A valine stood at the edge of a beta strand, just before the chain turned into a hairpin loop, and offered a small hydrophobic foothold on our target, cystatin-B from the fish Sphaeramia orbicularis. Around it lay neighbouring strands, loops and a helix carrying several acidic side chains. Against this surface we had a helical minibinder of 87 residues.

The target sequence was: MVGAPEASKEANETIQCICDEVKSQAEERTNQTYDVFKAVTFTQQVVAGTLYKIKVSVGANKHITITVLCRLPCHPGRRYEVTESSFTKNSL

The starting binder was: SKEEEEFVRVANKVLSEMQKKGEKLVRKMVKKGKSEEEARRKLYEKFKRIVEENVKDSEKIRQRLYEYIPFEIDMLIMVFRKKKRQQ

Computed backbone of the complex, before any changes:
Amino acid sequence: MVGAPEASKEANETIQCICDEVKSQAEERTNQTYDVFKAVTFTQQVVAGTLYKIKVSVGANKHITITVLCRLPCHPGRRYEVTESSFTKNSL
Amino acid sequence: SKEEEEFVRVANKVLSEMQKKGEKLVRKMVKKGKSEEEARRKLYEKFKRIVEENVKDSEKIRQRLYEYIPFEIDMLIMVFRKKKRQQ
């Protein structure tokens, strides 16, 4: 069982900037090009860094969920890495 | 562990406050025409105070939270840069 997640929060400008930073990674994983890529809600989990699970609107009442690992500055590798993506059903 | 669960609870609260207040401070600094270097210093001062105001009884928890300050600042500088481009 994955540890209990924090309650979902409304996205803010910081979360949107993270989404913009990792948009190409999300497009690659889903084999889609998105004209609309707007963060709607997210949860965060404190790790060695922060793990964000972000519900992203891609237009036309369609959503994807991406998991972004944000690494602490001392860690080698990408600062923001999409580690998982999935499509969300259209009806909410 | 119980100790780690307490850290996670405190960290979630403190980081959320940093994010909320940091975004407000970023908007103010962009309007005032601050340089990126000055913005980083102001955010650091603000975030250090937030940690210290929220965590008074555990140097161990404070020291761990300080490690997140540069990370939180880097995210807010992305917002700062975006807003400066939009001016």
């Amino acid at each position: 069982m994955v540890g209990a997640p924090e309650a979902s929060k409304e996205a803010n400008e910081t979360i949107q900037c993270i989404c913009d930073e990792v948009k190409s990674q999300a497009e690659e994983r889903t084999n889609q090009t998105y004209d609309v890529f707007k963060a709607v809600t997210f949860t965060q989990q404190v790790v060695a860094g922060t793990l964000y699970k972000i519900k992203v609107s891609v237009g036309a009442n369609k959503h994807i969920t991406i998991t972004v690992l944000c690494r602490l500055p001392c860690h080698p590798g990408r600062r923001y890495e999409v580690t998982e993506s999935s499509f969300t059903k259209n009806s909410l | 562990s119980k100790e780690e669960e307490e850290f996670v609870r405190v960290a979630n609260k403190v980081l959320s406050e940093m994010q909320k207040k940091g975004e407000k401070l970023v908007r103010k600094m962009v309007k005032k025409g601050k340089s990126e270097e000055e913005a980083r210093r102001k955010l650091y001062e603000k975030f250090k105070r937030i940690v210290e105001e929220n965590v008074k009884d555990s140097e161990k928890i404070r020291q761990r939270l300080y490690e997140y300050i540069p990370f939180e600042i880097d995210m807010l500088i992305m917002v700062f840069r975006k807003k400066k481009r939009q001016q």

Every structure, and every rise or fall in binding, came from computation, and none was checked by measurement.

In the starting model, the binder's first and third helices faced the target. The first reached that valine, Val46, along with Gln44, Lys9 and the start of the target's helix. The third ran from the hairpin across to the same helix. A script chose the changes, each time working from the best design so far.

## Candidate 1: position 8

We began with Val8 to Lys, in the binder's first helix, and computed binding went up sharply. The valine had made no lasting contact, while the lysine just brushed the target's Val46. Elsewhere, binder Asn12 gained a hydrogen bond to target Gln44, and binder Phe71 settled against target Leu72. Lysine's long hydrocarbon stem can reach farther than valine, but so light a touch hardly explained the gain, and the shifts elsewhere may have contributed. This became the best design so far.

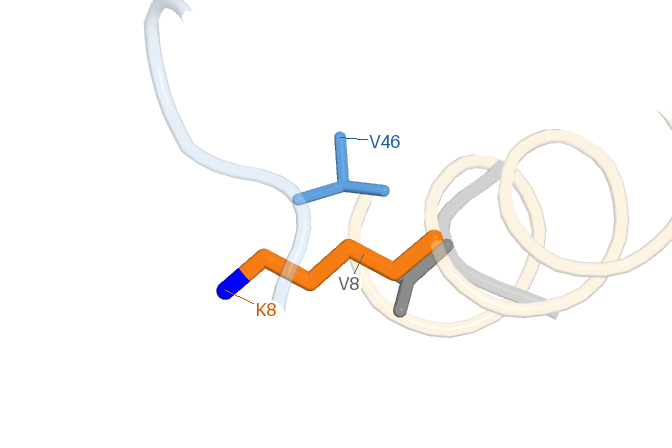
Val8 to Lys near target Val46, with the old side chain in gray, the new one in orange and target residues in blue. Dashes in these pictures mark polar contacts in a single prediction; only those that persist from model to model count as bonds in the text.

## Candidate 2: position 78

Met78 to Tyr, in the third helix, scored far below the best design so far. The methionine had rested against the target's Cys17 and Tyr80. With tyrosine there, the complex could not be placed with confidence, so there were no new contacts to trust. Perhaps a rigid ring could not follow a surface that flexible methionine had fitted. Met78 stayed.

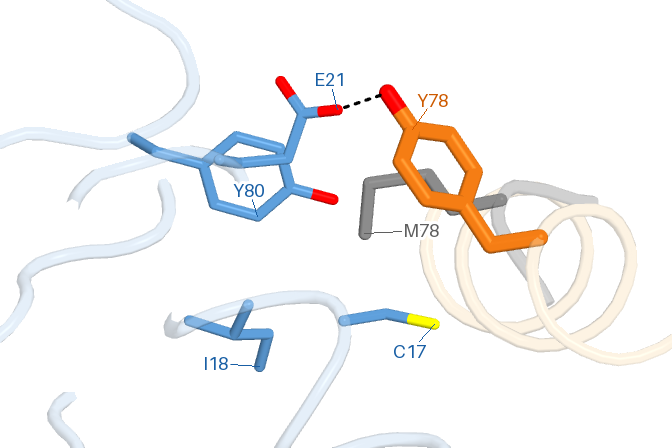
Met78 to Tyr, with target Cys17, Ile18, Glu21 and Tyr80.

## Candidate 3: positions 19, 68 and 71

Next came Gln19 to Tyr in the first helix, with Tyr68 to His and Phe71 to Arg in the third. Computed binding stayed about level.

Tyr19 gave up the glutamine's hydrogen bond to target Gln44, but leaned on Thr14 and Tyr52 and hydrogen-bonded to the latter. His68 kept the target's Gly49 and Leu72, while losing Val46 and a hydrogen bond to the Val47 backbone. Arg71 retained much of the phenylalanine's footprint and bonded to the backbone of the target's own Arg71, but lost Thr50 and brought positive charge close to target Arg79. Gains and losses may have cancelled, and none of the three changes was carried forward.

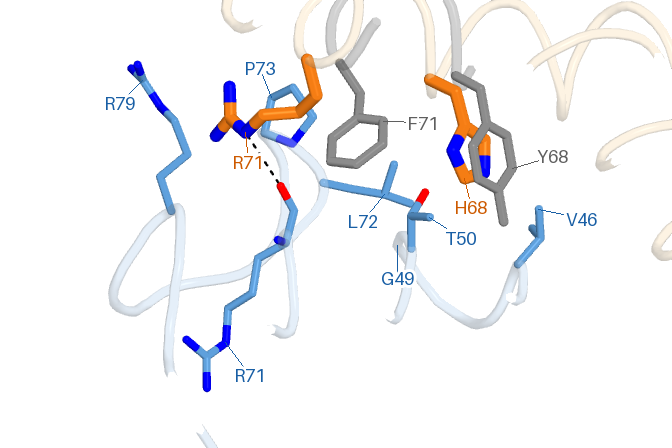
Phe71 to Arg and Tyr68 to His, with target Val46, Gly49, Thr50, Arg71, Leu72, Pro73 and Arg79.

## Candidate 4: position 15

Leu15 to Ile, in the first helix, was predicted to impair binding severely. Both side chains only grazed the target's Gln44 and Val46. Binder Tyr68 gained a hydrogen bond to the target's Gly49 backbone, and binder Phe71 lost hold of Leu72. These small shifts did not account for the drop. Isoleucine branches closer to the backbone and might have disturbed the binder's own packing. The leucine remained.

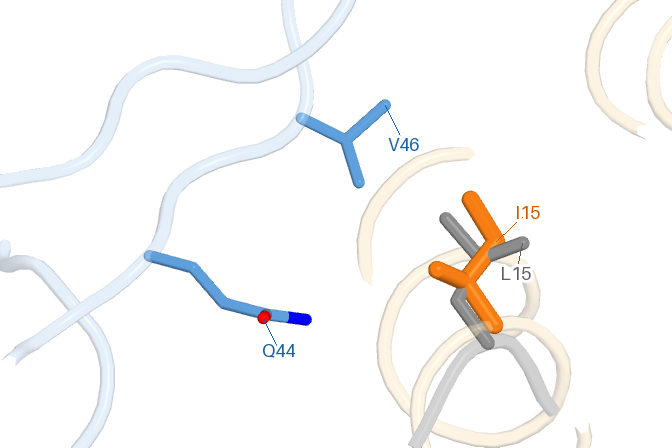
Leu15 to Ile beside target Gln44 and Val46.

## Candidate 5: positions 8, 70 and 74

With Lys8 to Asp in the first helix, and Pro70 to Gly and Asp74 to Met in the third, computed binding went down steeply. No reliable arrangement of the two chains emerged. Previously, Lys8 and Pro70 had lightly touched the target's Val46 and Pro73, respectively, and Asp74 had formed a salt bridge with target Arg79. Methionine could not supply that charge, glycine tends to loosen a helix, and aspartate lacks lysine's reach. Any of these could have mattered, and all three were discarded.

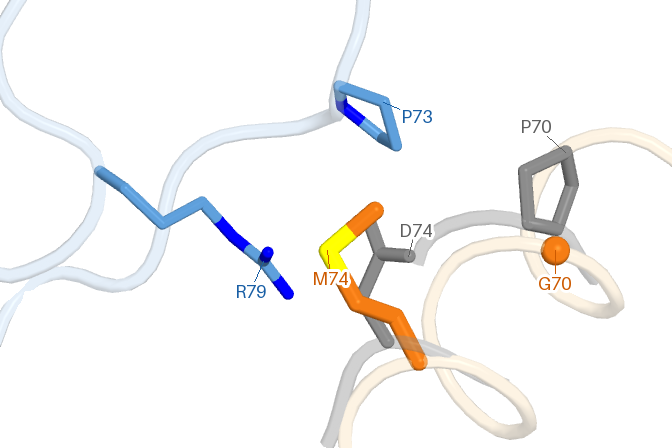
Asp74 to Met and Pro70 to Gly, with target Pro73 and Arg79.

## Candidate 6: positions 16, 20 and 53

Ser16 to Asn and Lys20 to Ala in the first helix, together with Glu53 to Lys in the second, scored above the best design so far. Serine had hydrogen-bonded to target Lys9. Asparagine, whose amide can both accept and donate, kept that bond and added one to Gln44. Binder Tyr68 also gained a bond to the target's Gly49 backbone.

Positions 20 and 53 had no persistent contact with the target before or after. Asn16 offered the most visible explanation, but it was not tested alone. All three changes went forward.

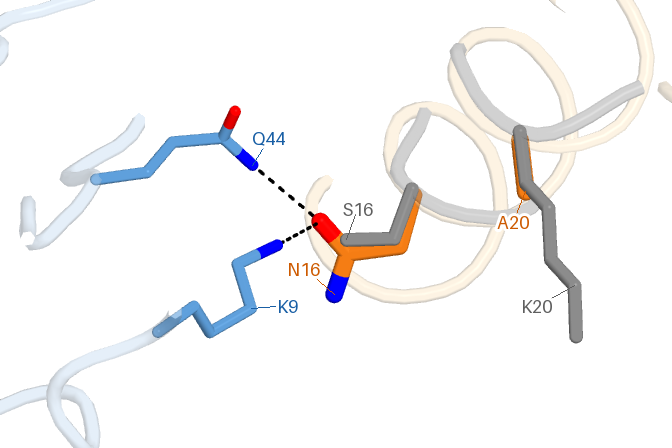
Ser16 to Asn and Lys20 to Ala, with target Lys9 and Gln44.

## Candidate 7: position 78

Met78 to Trp sent computed binding down by a wide margin. In the third helix, tryptophan kept the methionine's contacts with target Cys17 and Tyr80 and added Ile18 and Glu21. At the other end of the interface, binder Glu5 met target Val2, but binder Asn12 lost its hydrogen bond to Gln44.

Touching more of the target had not helped. Taken with the tyrosine result, this suggested that a bulky ring here upset the seating of the binder. Methionine was kept.

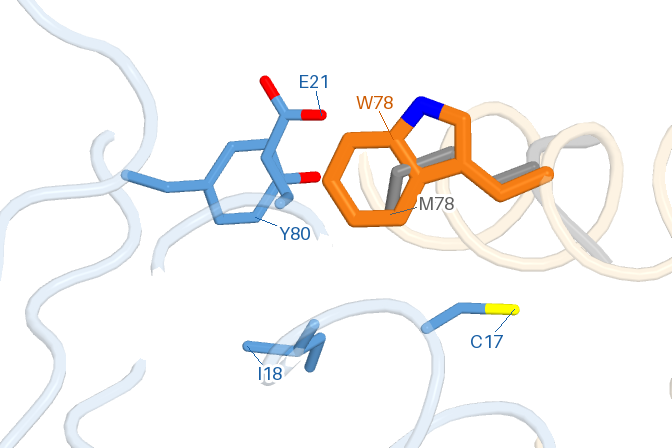
Met78 to Trp, with target Cys17, Ile18, Glu21 and Tyr80.

## Candidate 8: position 19

Gln19 to Val, in the first helix, was predicted to improve binding greatly. The glutamine's hydrogen bond to target Gln44 disappeared, and valine made only glancing contact with the target's Asn12 and Thr14.

Farther along the helix, binder Glu23 now lay against target Glu13 and hydrogen-bonded to its backbone, while binder Arg27 recovered a salt bridge with the same glutamate. Binder Met75 lost contact with Tyr80. A compact side chain at 19 may have let this end of the helix sit more snugly. This was now the best design so far.

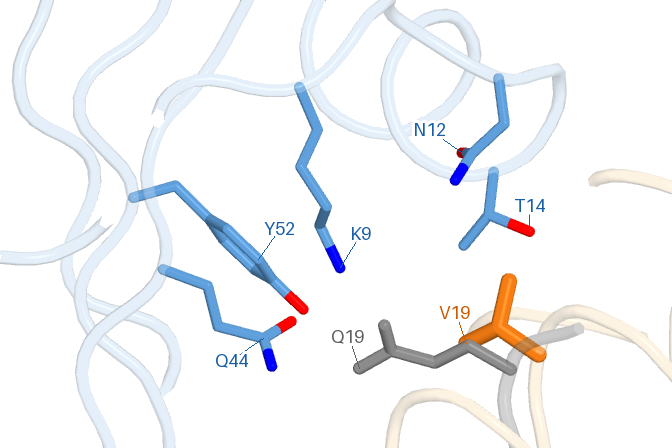
Gln19 to Val, with target Lys9, Asn12, Thr14, Gln44 and Tyr52.

## Candidate 9: position 19

Val19 to His scored well below the best design so far. Histidine skimmed the target's Gln44 and Tyr52 instead of Asn12 and Thr14. Binder Glu23 lost its bond to the Glu13 backbone, Arg27 lost its salt bridge, and Phe71 traded target Gly49 for Arg79. The two bonds that had arrived with valine left with it, which supported the idea that a small residue helped its neighbours engage. Val19 stayed.

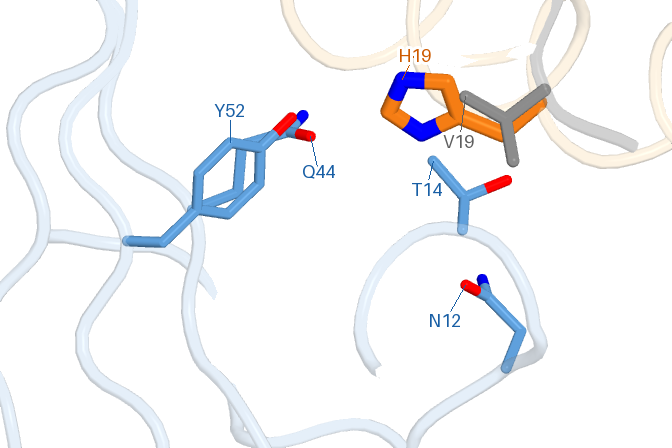
Val19 to His, with target Asn12, Thr14, Gln44 and Tyr52.

## Candidate 10: positions 16, 19 and 20

Asn16 to Ser, Val19 to Gln and Ala20 to Lys restored three starting residues in the first helix, and computed binding went down markedly. Ser16 held target Lys9 but not Gln44, Gln19 hydrogen-bonded to Gln44 and Tyr52, and Lys20 found no steady partner.

In the third helix, Phe71 lost the target's Gly49 and Arg71, while Met75 exchanged Cys70 for Tyr80. The result agreed with the earlier preference for valine over glutamine, although it could not apportion blame among the three changes. None was kept.

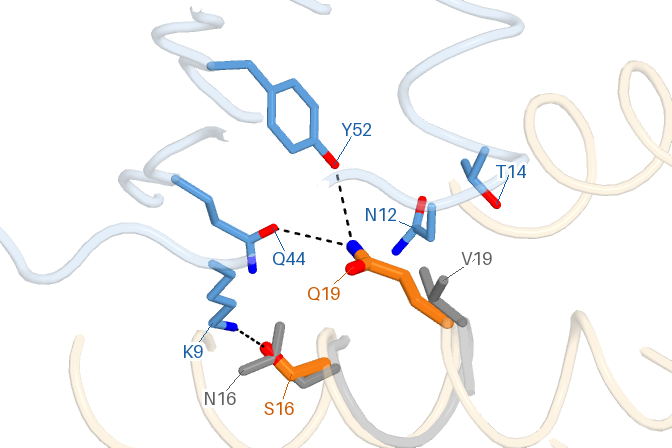
Asn16 to Ser and Val19 to Gln, with target Lys9, Asn12, Thr14, Gln44 and Tyr52.

## Candidate 11: position 11

Ala11 to Trp, in the first helix, was predicted to impair binding. Alanine had sat against the target's Val46 alone, whereas tryptophan spread across Gln44, Gln45, Val46 and Thr50. Meanwhile binder Phe71 lost contact with Gly49. The large ring may have crowded the hairpin where both binder helices met it, so the alanine remained.

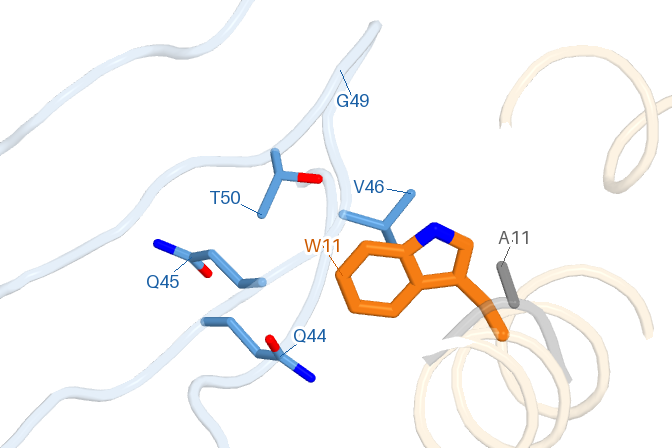
Ala11 to Trp, with target Gln44, Gln45, Val46, Gly49 and Thr50.

## Candidate 12: position 83

Lys83 to Arg, near the end of the third helix, left computed binding essentially unchanged. Each formed a salt bridge with target Glu13. Either long, positive side chain seemed able to serve this acid, and the lysine was retained.

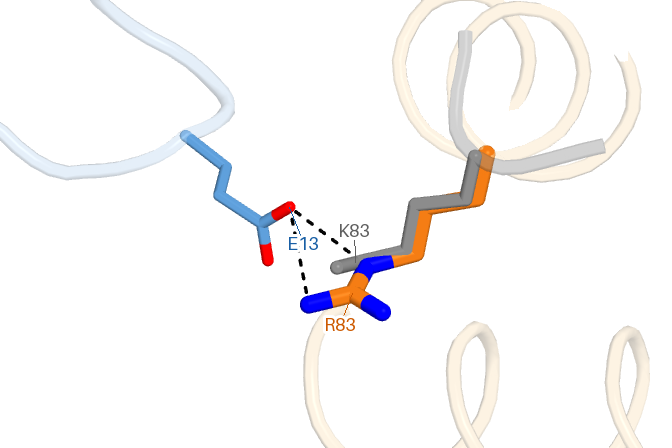
Lys83 to Arg beside target Glu13.

## Candidate 13: positions 12, 68 and 79

This candidate combined Asn12 to His in the first helix with Tyr68 to Gly and Val79 to Trp in the third. It scored far below the best design so far, and its position on the target was uncertain.

Asn12 had hydrogen-bonded to target Gln44. Tyr68 had covered Val46, Gly49 and Leu72 while bonding to the backbone of Val47 and Gly49, and Val79 had nestled against Glu13, Thr14 and Cys17. Glycine removed a whole aromatic side chain, and tryptophan added bulk at a close contact. Their effects could not be separated, and the set was dropped.

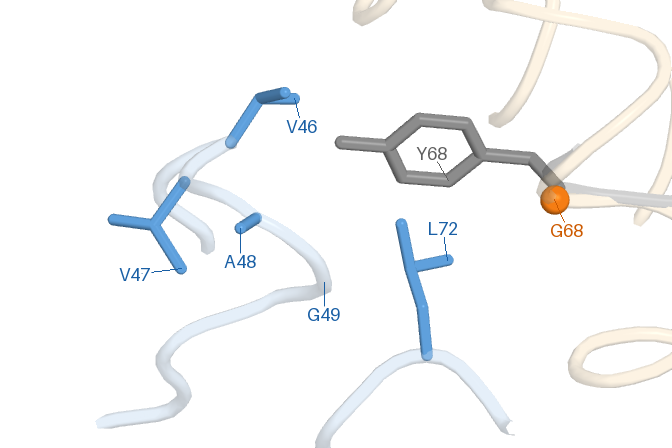
Tyr68 to Gly, with the variant laid onto the earlier design's pose, beside target Val46, Val47, Ala48, Gly49 and Leu72.

## Candidate 14: position 79

For Val79 to Lys, computed binding went down heavily, again without a dependable model of the complex. One might have expected lysine to pair with target Glu13. But valine had fitted against that residue, Thr14 and Cys17 through close packing, and a long, charged side chain probably suited the space poorly. Limited room would also fit the earlier result involving tryptophan. Val79 stayed.

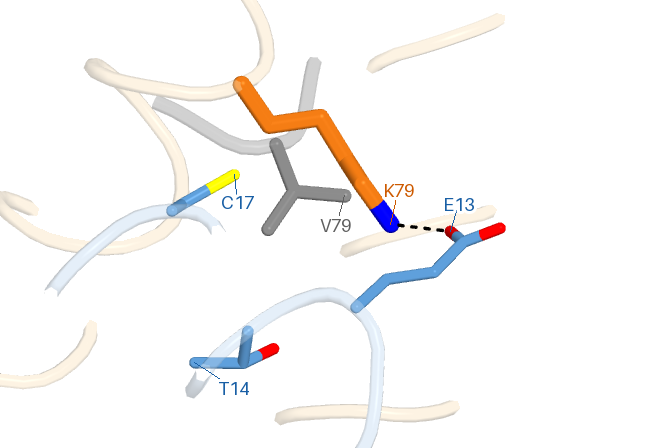
Val79 to Lys, with target Glu13, Thr14 and Cys17.

## Candidate 15: position 76

Leu76 to Val, in the third helix, scored about even with the best design so far. Both residues made only faint contact with target Thr14. Around them, binder Met75 gained the target's Tyr52 and Tyr80 but lost Thr14, Met78 gained Glu21, and Val79 lost Cys17. The packing appeared to reshuffle without net benefit, and leucine was kept.

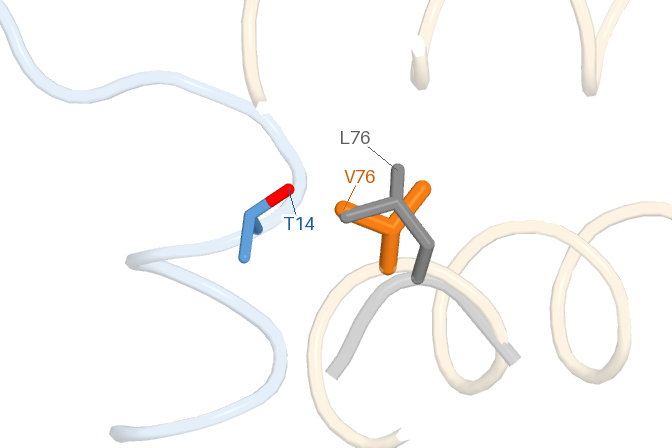
Leu76 to Val near target Thr14.

## Candidate 16: position 23

Glu23 to Asp, in the first helix, was predicted to impair binding badly, and the chains no longer took up a convincing arrangement. Glutamate had lain against the target's Asn12 and Glu13, hydrogen-bonding to the backbone of Glu13 and Thr14 and to the Thr14 side chain.

Backbone amides at the start of a helix welcome a carboxylate, which may have offset the repulsion from Glu13. Aspartate carried the same charge but, one carbon shorter, probably could not reach them. Glu23 remained.

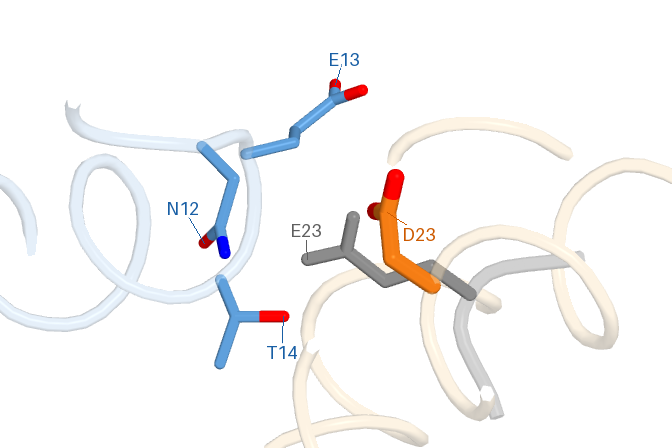
Glu23 to Asp, with target Asn12, Glu13 and Thr14.

## What the predictions favored

The overall best was candidate 8, carrying Val8 to Lys, Ser16 to Asn, Gln19 to Val, Lys20 to Ala and Glu53 to Lys. It scored far above the starting design in predicted binding, with a confidently modelled interface.

Its sequence was: SKEEEEFKRVANKVLNEMVAKGEKLVRKMVKKGKSEEEARRKLYEKFKRIVEKNVKDSEKIRQRLYEYIPFEIDMLIMVFRKKKRQQ

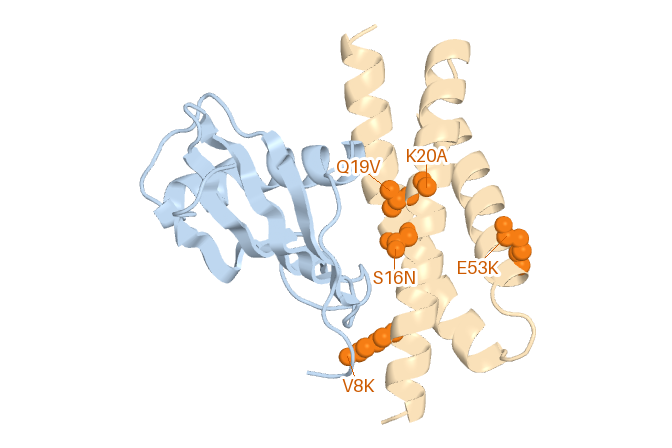
The whole final complex, with the target in pale blue, the binder in pale orange and side chains that differ from the start as orange spheres.

Around the target's Val46 hairpin, the predictions favored Lys at binder position 8, a small Ala at 11 and Leu rather than Ile at 15. The binder's aromatic Tyr68 and Phe71 covered the hairpin and the loop around Leu72, although neither was tested alone. The amides of binder Asn12 and Asn16 served target Gln44, with Asn16 also reaching Lys9.

Along the target's helix, the models favored a compact Val at 19, the full reach of Glu at 23, flexible Met at 78 and a small hydrophobic Val at 79, with Met75 packed alongside. Complementary charges completed the interface: binder Arg27 and either Lys or Arg at 83 faced Glu13, Lys82 faced Asp20, and Asp74 faced Arg79.

The things to avoid, by these predictions, were bulky rings at 11 and 78, His or Gln at 19, Lys at 79 and a shortened acid at 23. Side chains that fitted and left their neighbours' contacts intact generally fared better than those that simply touched more of the target.